The binder covered a patch of dynactin subunit 1 made of short strands and the loops around them. Aromatic and aliphatic side chains lie there among lysines, asparagines and glutamines.

Target sequence: MSLQLGSRVEVTGKNVLGTVAYLGNTSFAVGKWVGIILDEPKGKNNGLVNGKQYFECDENCGLFVKQNQLTLIDESGNRIDLSSLETSTPASKLVTPKAGSRLSR

Starting binder, an 80-residue helical minibinder: GPKKPEDMTMKEYLEYLRENIDIILEKEEFSPEMREILLMLKEVLKDPGLFNKLYEKANMMSMMEVLDEAVRLVKEKRNQ

Here is the predicted structure of the unmutated complex.
């Protein structure tokens, strides 16, 4: 499960939903950032930041955050906390649910 | 291995910036307007009192909120 343009997310600590509109570097901060269009005007921009257009939304609906400030909402409605995600595999589900056969190593 | 900037919390990112802001300003190209804002951020990062004010709430902040708060703190200090 990975973050992509159009992903539905919840911004940790702000209790607000939004949609990913940008993934990448920016001219205002080193590193990779996630641009979000929020469902409510709880953001800080309209997608135009410091003279550069990253995305377009209503005023105060845009936000740039680190991916670990997001919880992904997949198409099934499941929440994935990106701050703890290390792998895209369901390895925790593949670790045997049953005792006995796991001790041979 | 070292944590990449994109994998950091905002608090960790501020610590990273405090250690690296001089190199970042030297090696990265910024508009004059953005450079002025980043110099104010640098002033916050280098002042322990201002840094603590920003740091304690950083994990609840987007990057633009961090930049806005840094500018506010510098301007407030300059008016005292």
């Amino acid at each position: 499960m990975s973050l992509q343009l159009g992903s539905r997310v919840e911004v940790t600590g702000k209790n607000v939903l939004g949609t990913v509109a940008y993934l990448g570097n920016t001219s205002f901060a080193v590193g990779k950032w996630v641009g979000i269009i929020l469902d409510e005007p709880k953001g800080k921009n309209n997608g135009l930041v410091n003279g550069k257009q990253y995305f377009e939304c209503d005023e105060n609906c845009g936000l740039f955050v680190k991916q670990n400030q997001l919880t992904l909402i997949d198409e099934s409605g499941n929440r994935i906390d990106l701050s703890s995600l290390e792998t895209s595999t369901p390895a925790s589900k593949l670790v045997t649910p049953k005792a006995g056969s796991r001790l041979s190593r | 291995g070292p944590k990449k900037p994109e994998d950091m919390t905002m608090k960790e990112y501020l610590e990273y910036l405090r250690e690296n802001i001089d190199i970042i300003l030297e090696k990265e190209e910024f508009s004059p307007e953005m450079r002025e804002i980043l110099l104010m951020l640098k002033e916050v990062l280098k002042d322990p009192g201002l840094f603590n004010k920003l740091y304690e709430k950083a994990n609840m902040m987007s990057m633009m909120e961090v930049l806005d708060e840094a500018v506010r703190l510098v301007k407030e200090k300059r008016n005292q």

The target's strands contribute W33, L63, F64 and V65, while its loops supply residues such as K14, F28, V30, K44, N50 and the stretch from K66 to Q69. All structures and effects on binding described here came from prediction, with no laboratory test. Each mutant was made from, and compared with, the best design so far.

## Mutant 1

D7N + E33I + M63S changed a loop, helix 2 and helix 4 of the starting binder, which had no reliable placement on the target. Predicted binding was weaker. The mutant could not be placed either, leaving no contacts to explain the decline.

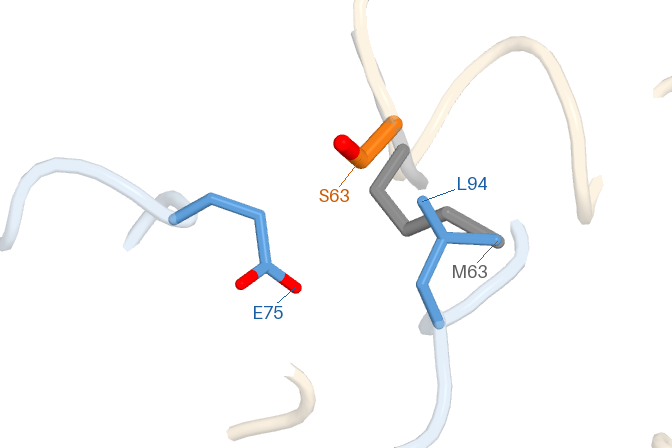
M63S near target E75 and L94, with the old side chain gray, the new one orange and target residues blue, as in all close-ups. The close-ups each come from a single predicted structure, whose polar contacts are dashed; only those that persist from model to model count as bonds in the text.

## Mutant 2

P5V + L38W replaced a loop proline and a helix 2 leucine in the still unplaced starting binder. Predicted affinity rose sharply, and both mutations were carried forward. In the pose that emerged, the backbone of V5 hydrogen-bonded to target K66, while W38 lay against target A29 and hydrogen-bonded to the backbone of target F28. Tryptophan offers a broad face and a ring NH that leucine lacks, although either mutation could have driven the gain.

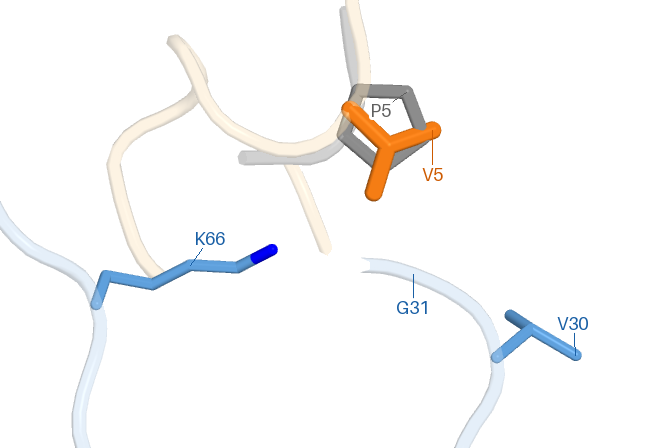
P5V beside target V30, G31 and K66.

## Mutant 3

Y13N + E33Y altered helices 1 and 2. Y13 had rested against target V30, W33 and K66 and hydrogen-bonded to the V30 backbone, whereas E33 only grazed target N50. Predicted binding was much weaker, with no dependable pose. Losing the well-connected tyrosine is the likelier cause, since asparagine has neither its reach nor its nonpolar surface.

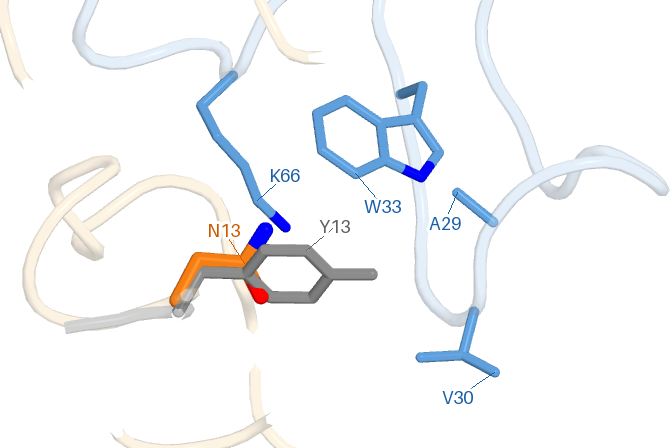
Y13N with target A29, V30, W33 and K66.

## Mutant 4

E28R + A58P + M60K changed three loop residues. E28 had leaned on target V30, A58 brushed target Q69, and the M60 backbone hydrogen-bonded to target K14. Predicted affinity fell steeply and the placement became uncertain. Added positive charge near a lysine-bearing surface, or a loop stiffened by proline, could be responsible.

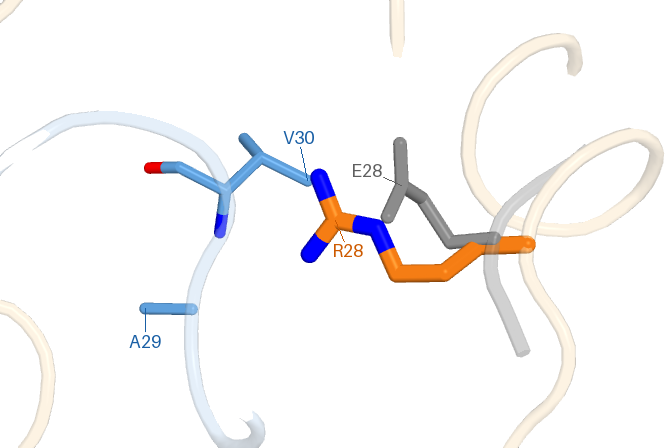
E28R beside target A29 and V30.

## Mutant 5

M8F + T9N + M60K replaced M8, whose backbone hydrogen-bonded to target N68, T9, which skimmed the same residue, and M60, with its backbone bond to target K14. The result was far weaker predicted binding and no trustworthy pose. M60K also appeared in the previous mutant, so repulsion from target K14 is plausible, though never tested alone.

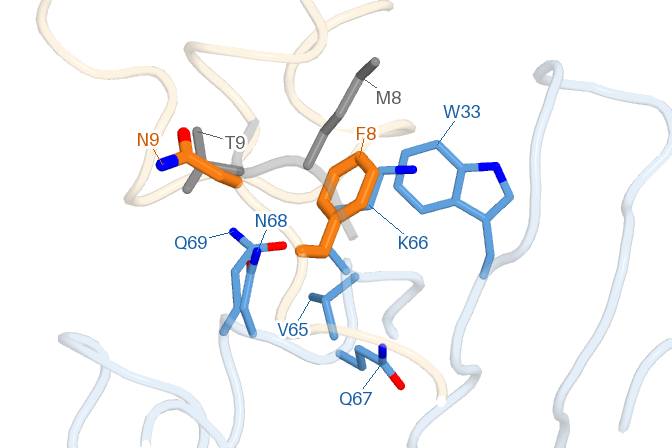
M8F + T9N near target W33 and V65 to Q69.

## Mutant 6

E28D shortened the loop glutamate lying against target V30 by one methylene group. Predicted affinity dropped heavily, and the binder lost its defined position. Because the charge was unchanged, glutamate's length probably mattered, perhaps by letting its carbon chain cover the valine.

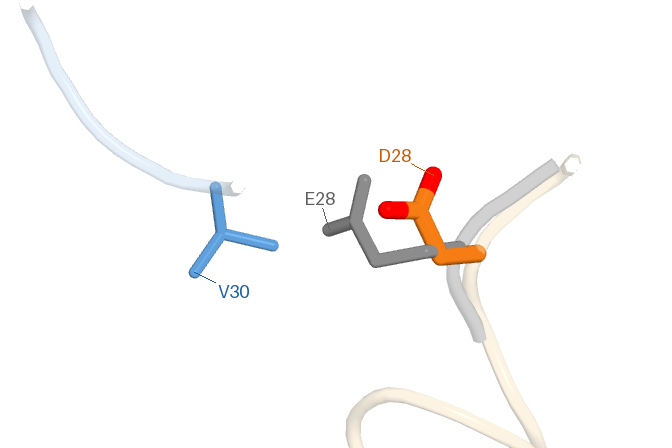
E28D next to target V30.

## Mutant 7

Y13E + E65V removed the tyrosine contacting target V30, W33 and K66, along with a helix 4 glutamate that formed a salt bridge with target K14 and touched target K44. Predicted binding became much weaker, and no reliable pose remained. Giving up either the aromatic packing or the charge pairing could account for this.

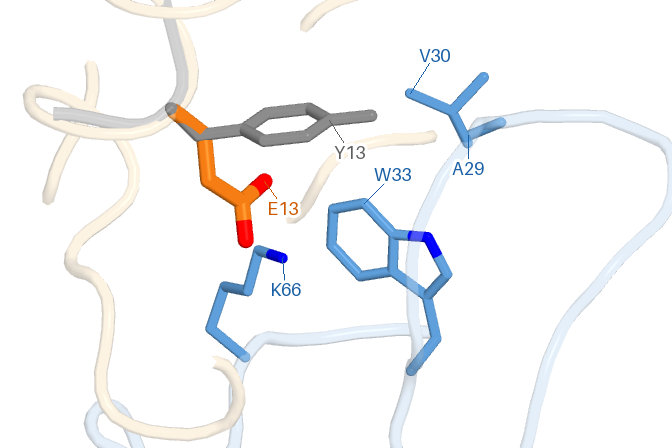
Y13E among target A29, V30, W33 and K66.

## Mutant 8

M34I exchanged a helix 2 methionine that sat against target F28 and N50. Predicted affinity rose, and this became the best design so far. I34 kept the same partners, while binder M63 lost contact with target F28. The contacts do not explain the gain, though a less flexible, branched side chain may pay less to settle there.

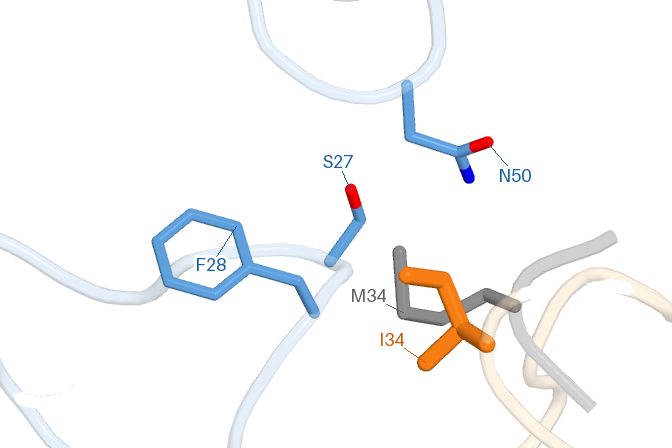
M34I with target S27, F28 and N50.

## Mutant 9

D7Y replaced a loop aspartate that hydrogen-bonded to target Q67 and, through its backbone, to target N68, while lying near the like charge of target E86. Predicted binding weakened. Y7 kept the backbone bond and lay against Q67 and E86, but the hydrogen bond to Q67 disappeared, as did that from binder V5 to target K66. Those bonds apparently outweighed any relief from repulsion.

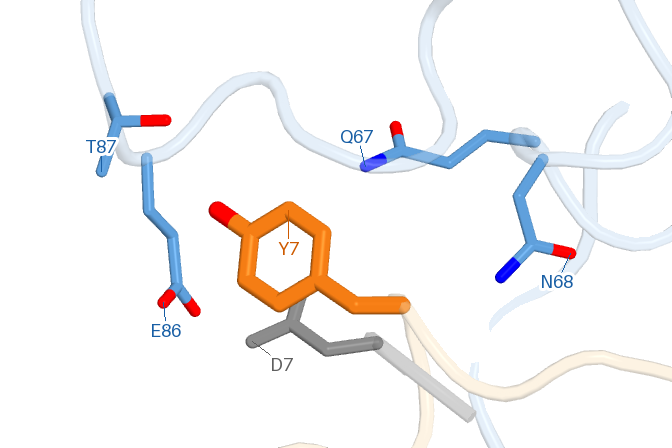
D7Y near target Q67, N68, E86 and T87.

## Mutant 10

N59D + E65D + L67F altered helix 4 and the preceding loop. The N59 backbone had bonded to target Q69, E65 paired with target K14 and touched K44, and L67 scarcely reached target F28. Predicted binding was stronger, and all three mutations were kept. D59 retained the backbone bond, D65 formed salt bridges with both K14 and K44, and F67 settled against F28. Better charge pairing and aromatic packing probably helped, even though binder V5 lost its bond to target K66.

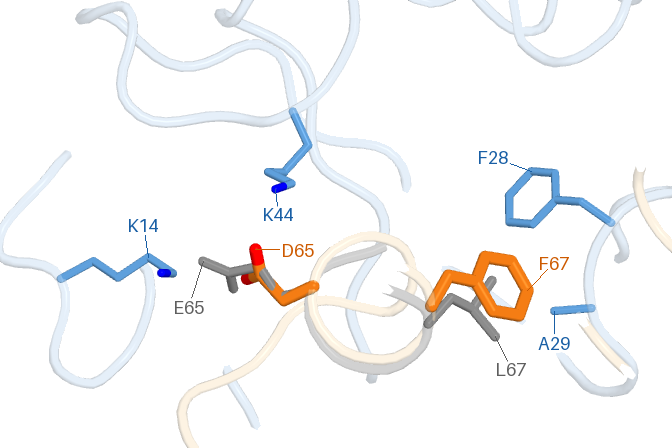
E65D + L67F with target K14, F28, A29 and K44.

## Mutant 11

K3H changed a loop lysine with no lasting target contact. Predicted affinity was essentially unchanged, and the mutation was not kept. Histidine also stayed clear of the target, which probably explains the indifference.

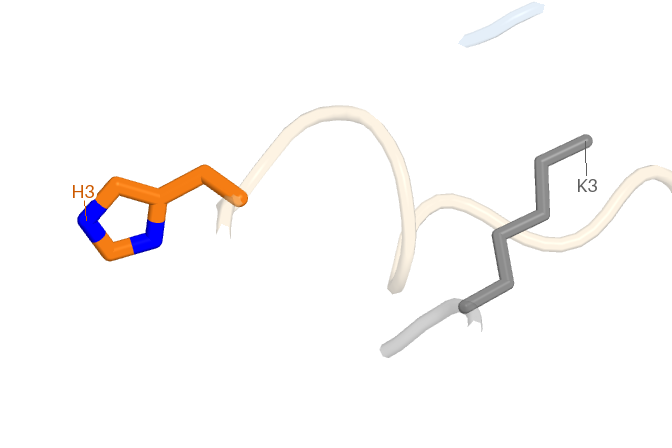
K3H, with no target residue close enough to draw.

## Mutant 12

S62W enlarged a loop serine that lightly touched target K44, L63, F64 and V65. Predicted affinity fell a long way. W62 pressed against target V11, K44, L63 and V65, but binder M63 lost its backbone hydrogen bond with target F64, D59 its bond to target Q69, and M60 its contact with target G13. The large ring probably pushed the loop out of position.

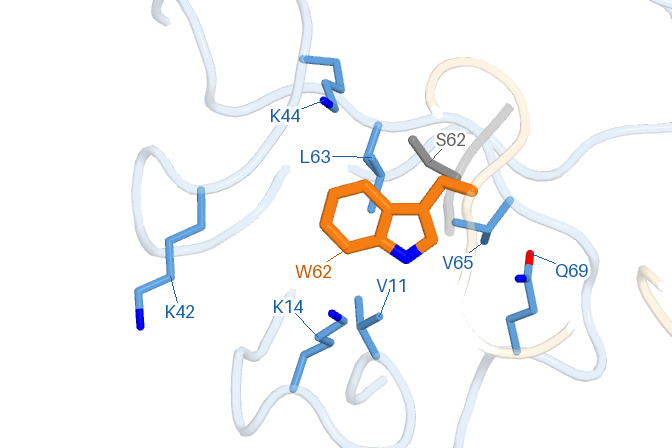
S62W among target V11, K14, K44, L63, V65 and Q69.

## Mutant 13

S62Y + M63L changed that lightly touching serine and the helix 4 methionine that lay on target A29 and W33 and bonded to the F64 backbone. Predicted binding was far weaker. Y62 found contacts including target V11, V65 and the T12 backbone, and L63 kept the methionine's partners while adding target F28. Despite further gains elsewhere, binder D59, M60 and D65 let go of target Q69, G13 and K14, respectively. Bulk at position 62 again seems the likely trouble.

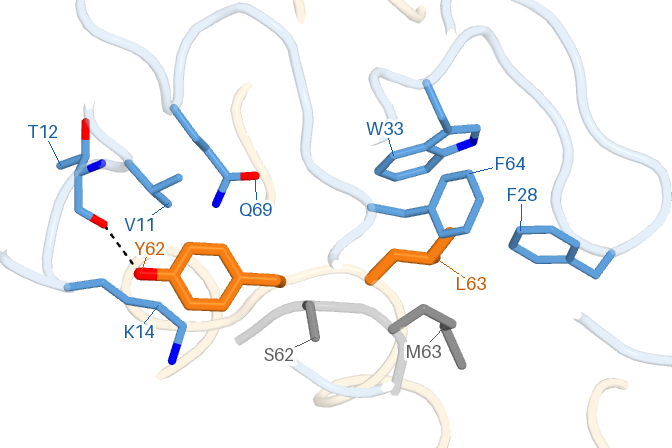
S62Y + M63L with target V11, T12, K14, F28, W33, F64 and Q69.

## Mutant 14

D59N restored the original asparagine at the loop position whose backbone bonded to target Q69. Predicted affinity held about level, and D59 stayed. The bond survived, as suits a main-chain interaction. This suggests that the gain in mutant 10 came from E65D, L67F or both.

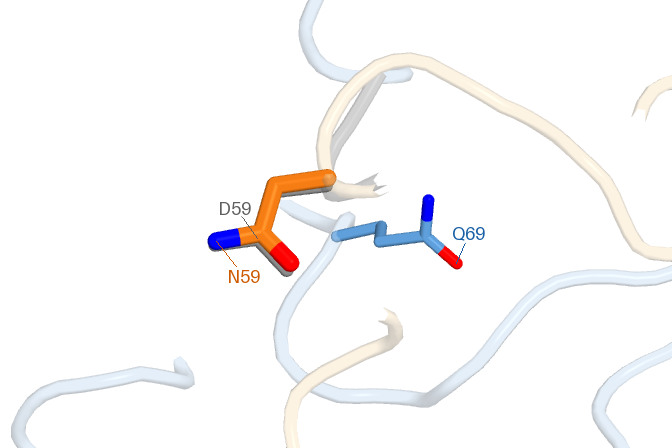
D59N beside target Q69.

## Mutant 15

I34T + W38I replaced the helix 2 residues covering target F28 and N50 (I34) and target A29 and the F28 backbone (W38). A large fall in predicted affinity followed. T34 still touched F28 and hydrogen-bonded to N50, but binder S31 lost its own bond to N50, and I38 only grazed F28. Isoleucine cannot supply tryptophan's breadth or ring NH, and threonine's polarity may have added to the loss.

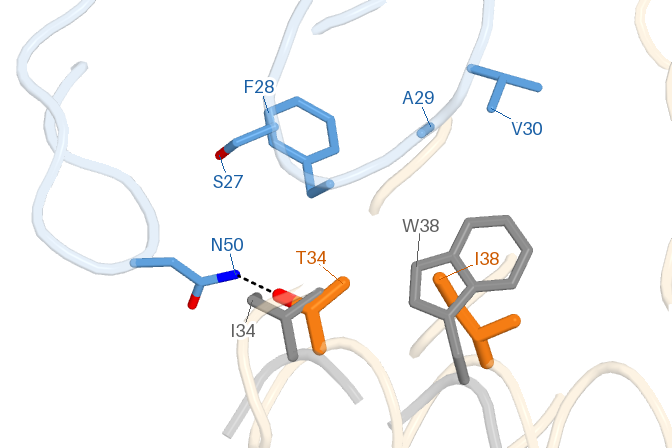
I34T + W38I near target S27 to V30 and N50.

## Mutant 16

E6T + I34R + S62A changed E6, which lay against target K32, I34, on target F28 and N50, and the serine skimming target K44 and L63 to V65. Predicted binding was weaker. T6 still met K32, A62 touched target L63, and R34 kept its partners and hydrogen-bonded to N50. However, binder S31 again lost its N50 bond, and D65 its packing against target K44. A polar residue at 34 may merely displace an existing bond, though the mutations cannot be separated.

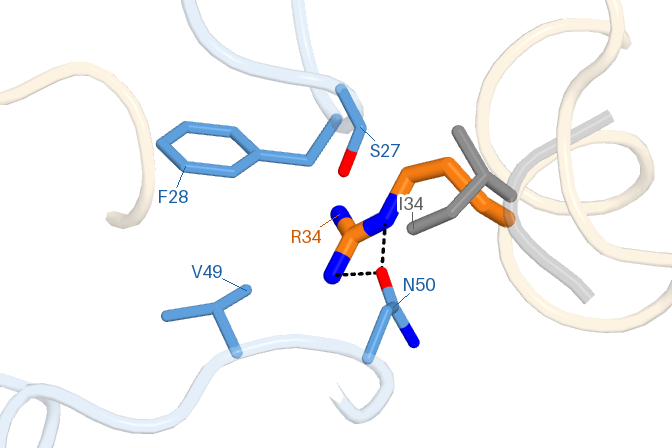
I34R with target S27, F28, V49 and N50.

## Mutant 17

I23E + M60D + S62D placed acids at a helix 1 position without steady target contact, at the methionine against target G13, and at the serine near target L63. Predicted affinity fell markedly. E23 remained uninvolved, D60 only brushed target K14, D62 lay against L63, and binder D65 lost its packing on target K44. The new charges found no salt bridges, so they probably cost more to strip of water than they returned.

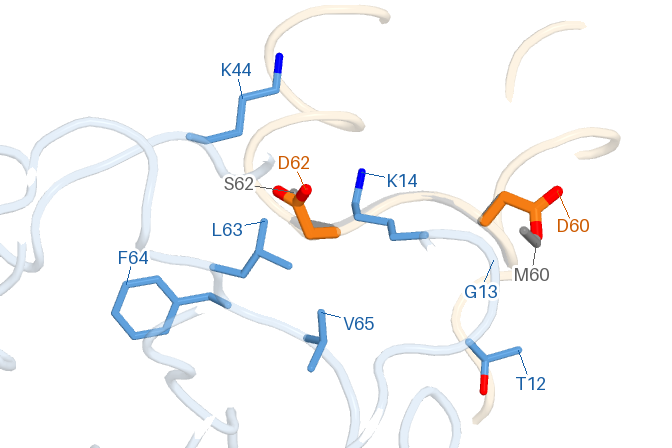
M60D + S62D near target T12 to K14, K44 and L63 to V65.

## Mutant 18

M8Q + T9L + I34H altered the two loop residues beside target N68 and the isoleucine against target F28 and N50. Predicted binding was much weaker, with no credible placement. Histidine may suit the F28 surface poorly, but without contacts the cause remains open.

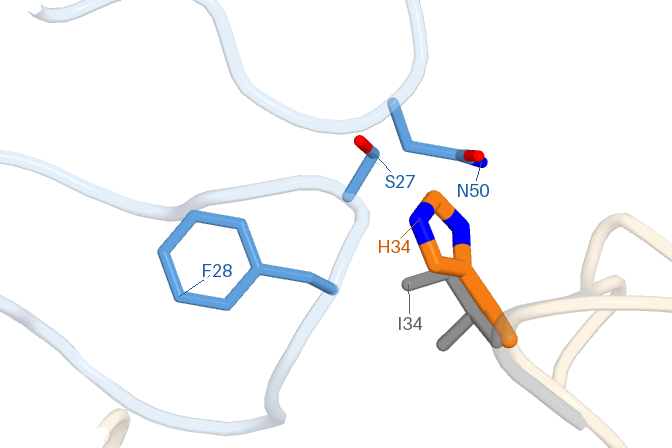
I34H beside target S27, F28 and N50.

## What the target wants

The best design overall was mutant 10, carrying P5V + M34I + L38W + N59D + E65D + L67F. It had a confidently modelled interface and far stronger predicted binding than the start.

Final sequence: GPKKVEDMTMKEYLEYLRENIDIILEKEEFSPEIREIWLMLKEVLKDPGLFNKLYEKADMMSMMDVFDEAVRLVKEKRNQ

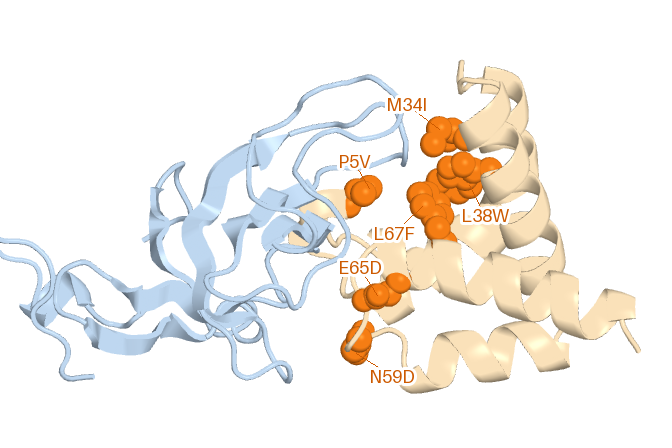
The final complex, with the target pale blue, the binder pale orange and side chains that differ from the start as orange spheres.

The predictions favor nonpolar cover for target F28, A29, V30 and W33, supplied by binder Y13, I34, W38, M63, M64 and F67. The tyrosine and tryptophan also hydrogen-bond to the target's backbone. They favor glutamate over aspartate at binder position 28, aspartate at 7 for target Q67, and acids at 65 and 68 facing target K14 and K44. Backbone bonds from binder positions 7, 8, 59, 61 and 63 to target N68, Q69 and F64 complete the interface.

The predictions disfavor bulk at binder position 62, where serine fared best, and shortening at 28. On the less certain evidence of combined mutations, they also disfavor charge at 60, polar residues at 34, and loss of the rings at 13 and 38. New contacts tended not to help when they displaced established hydrogen bonds.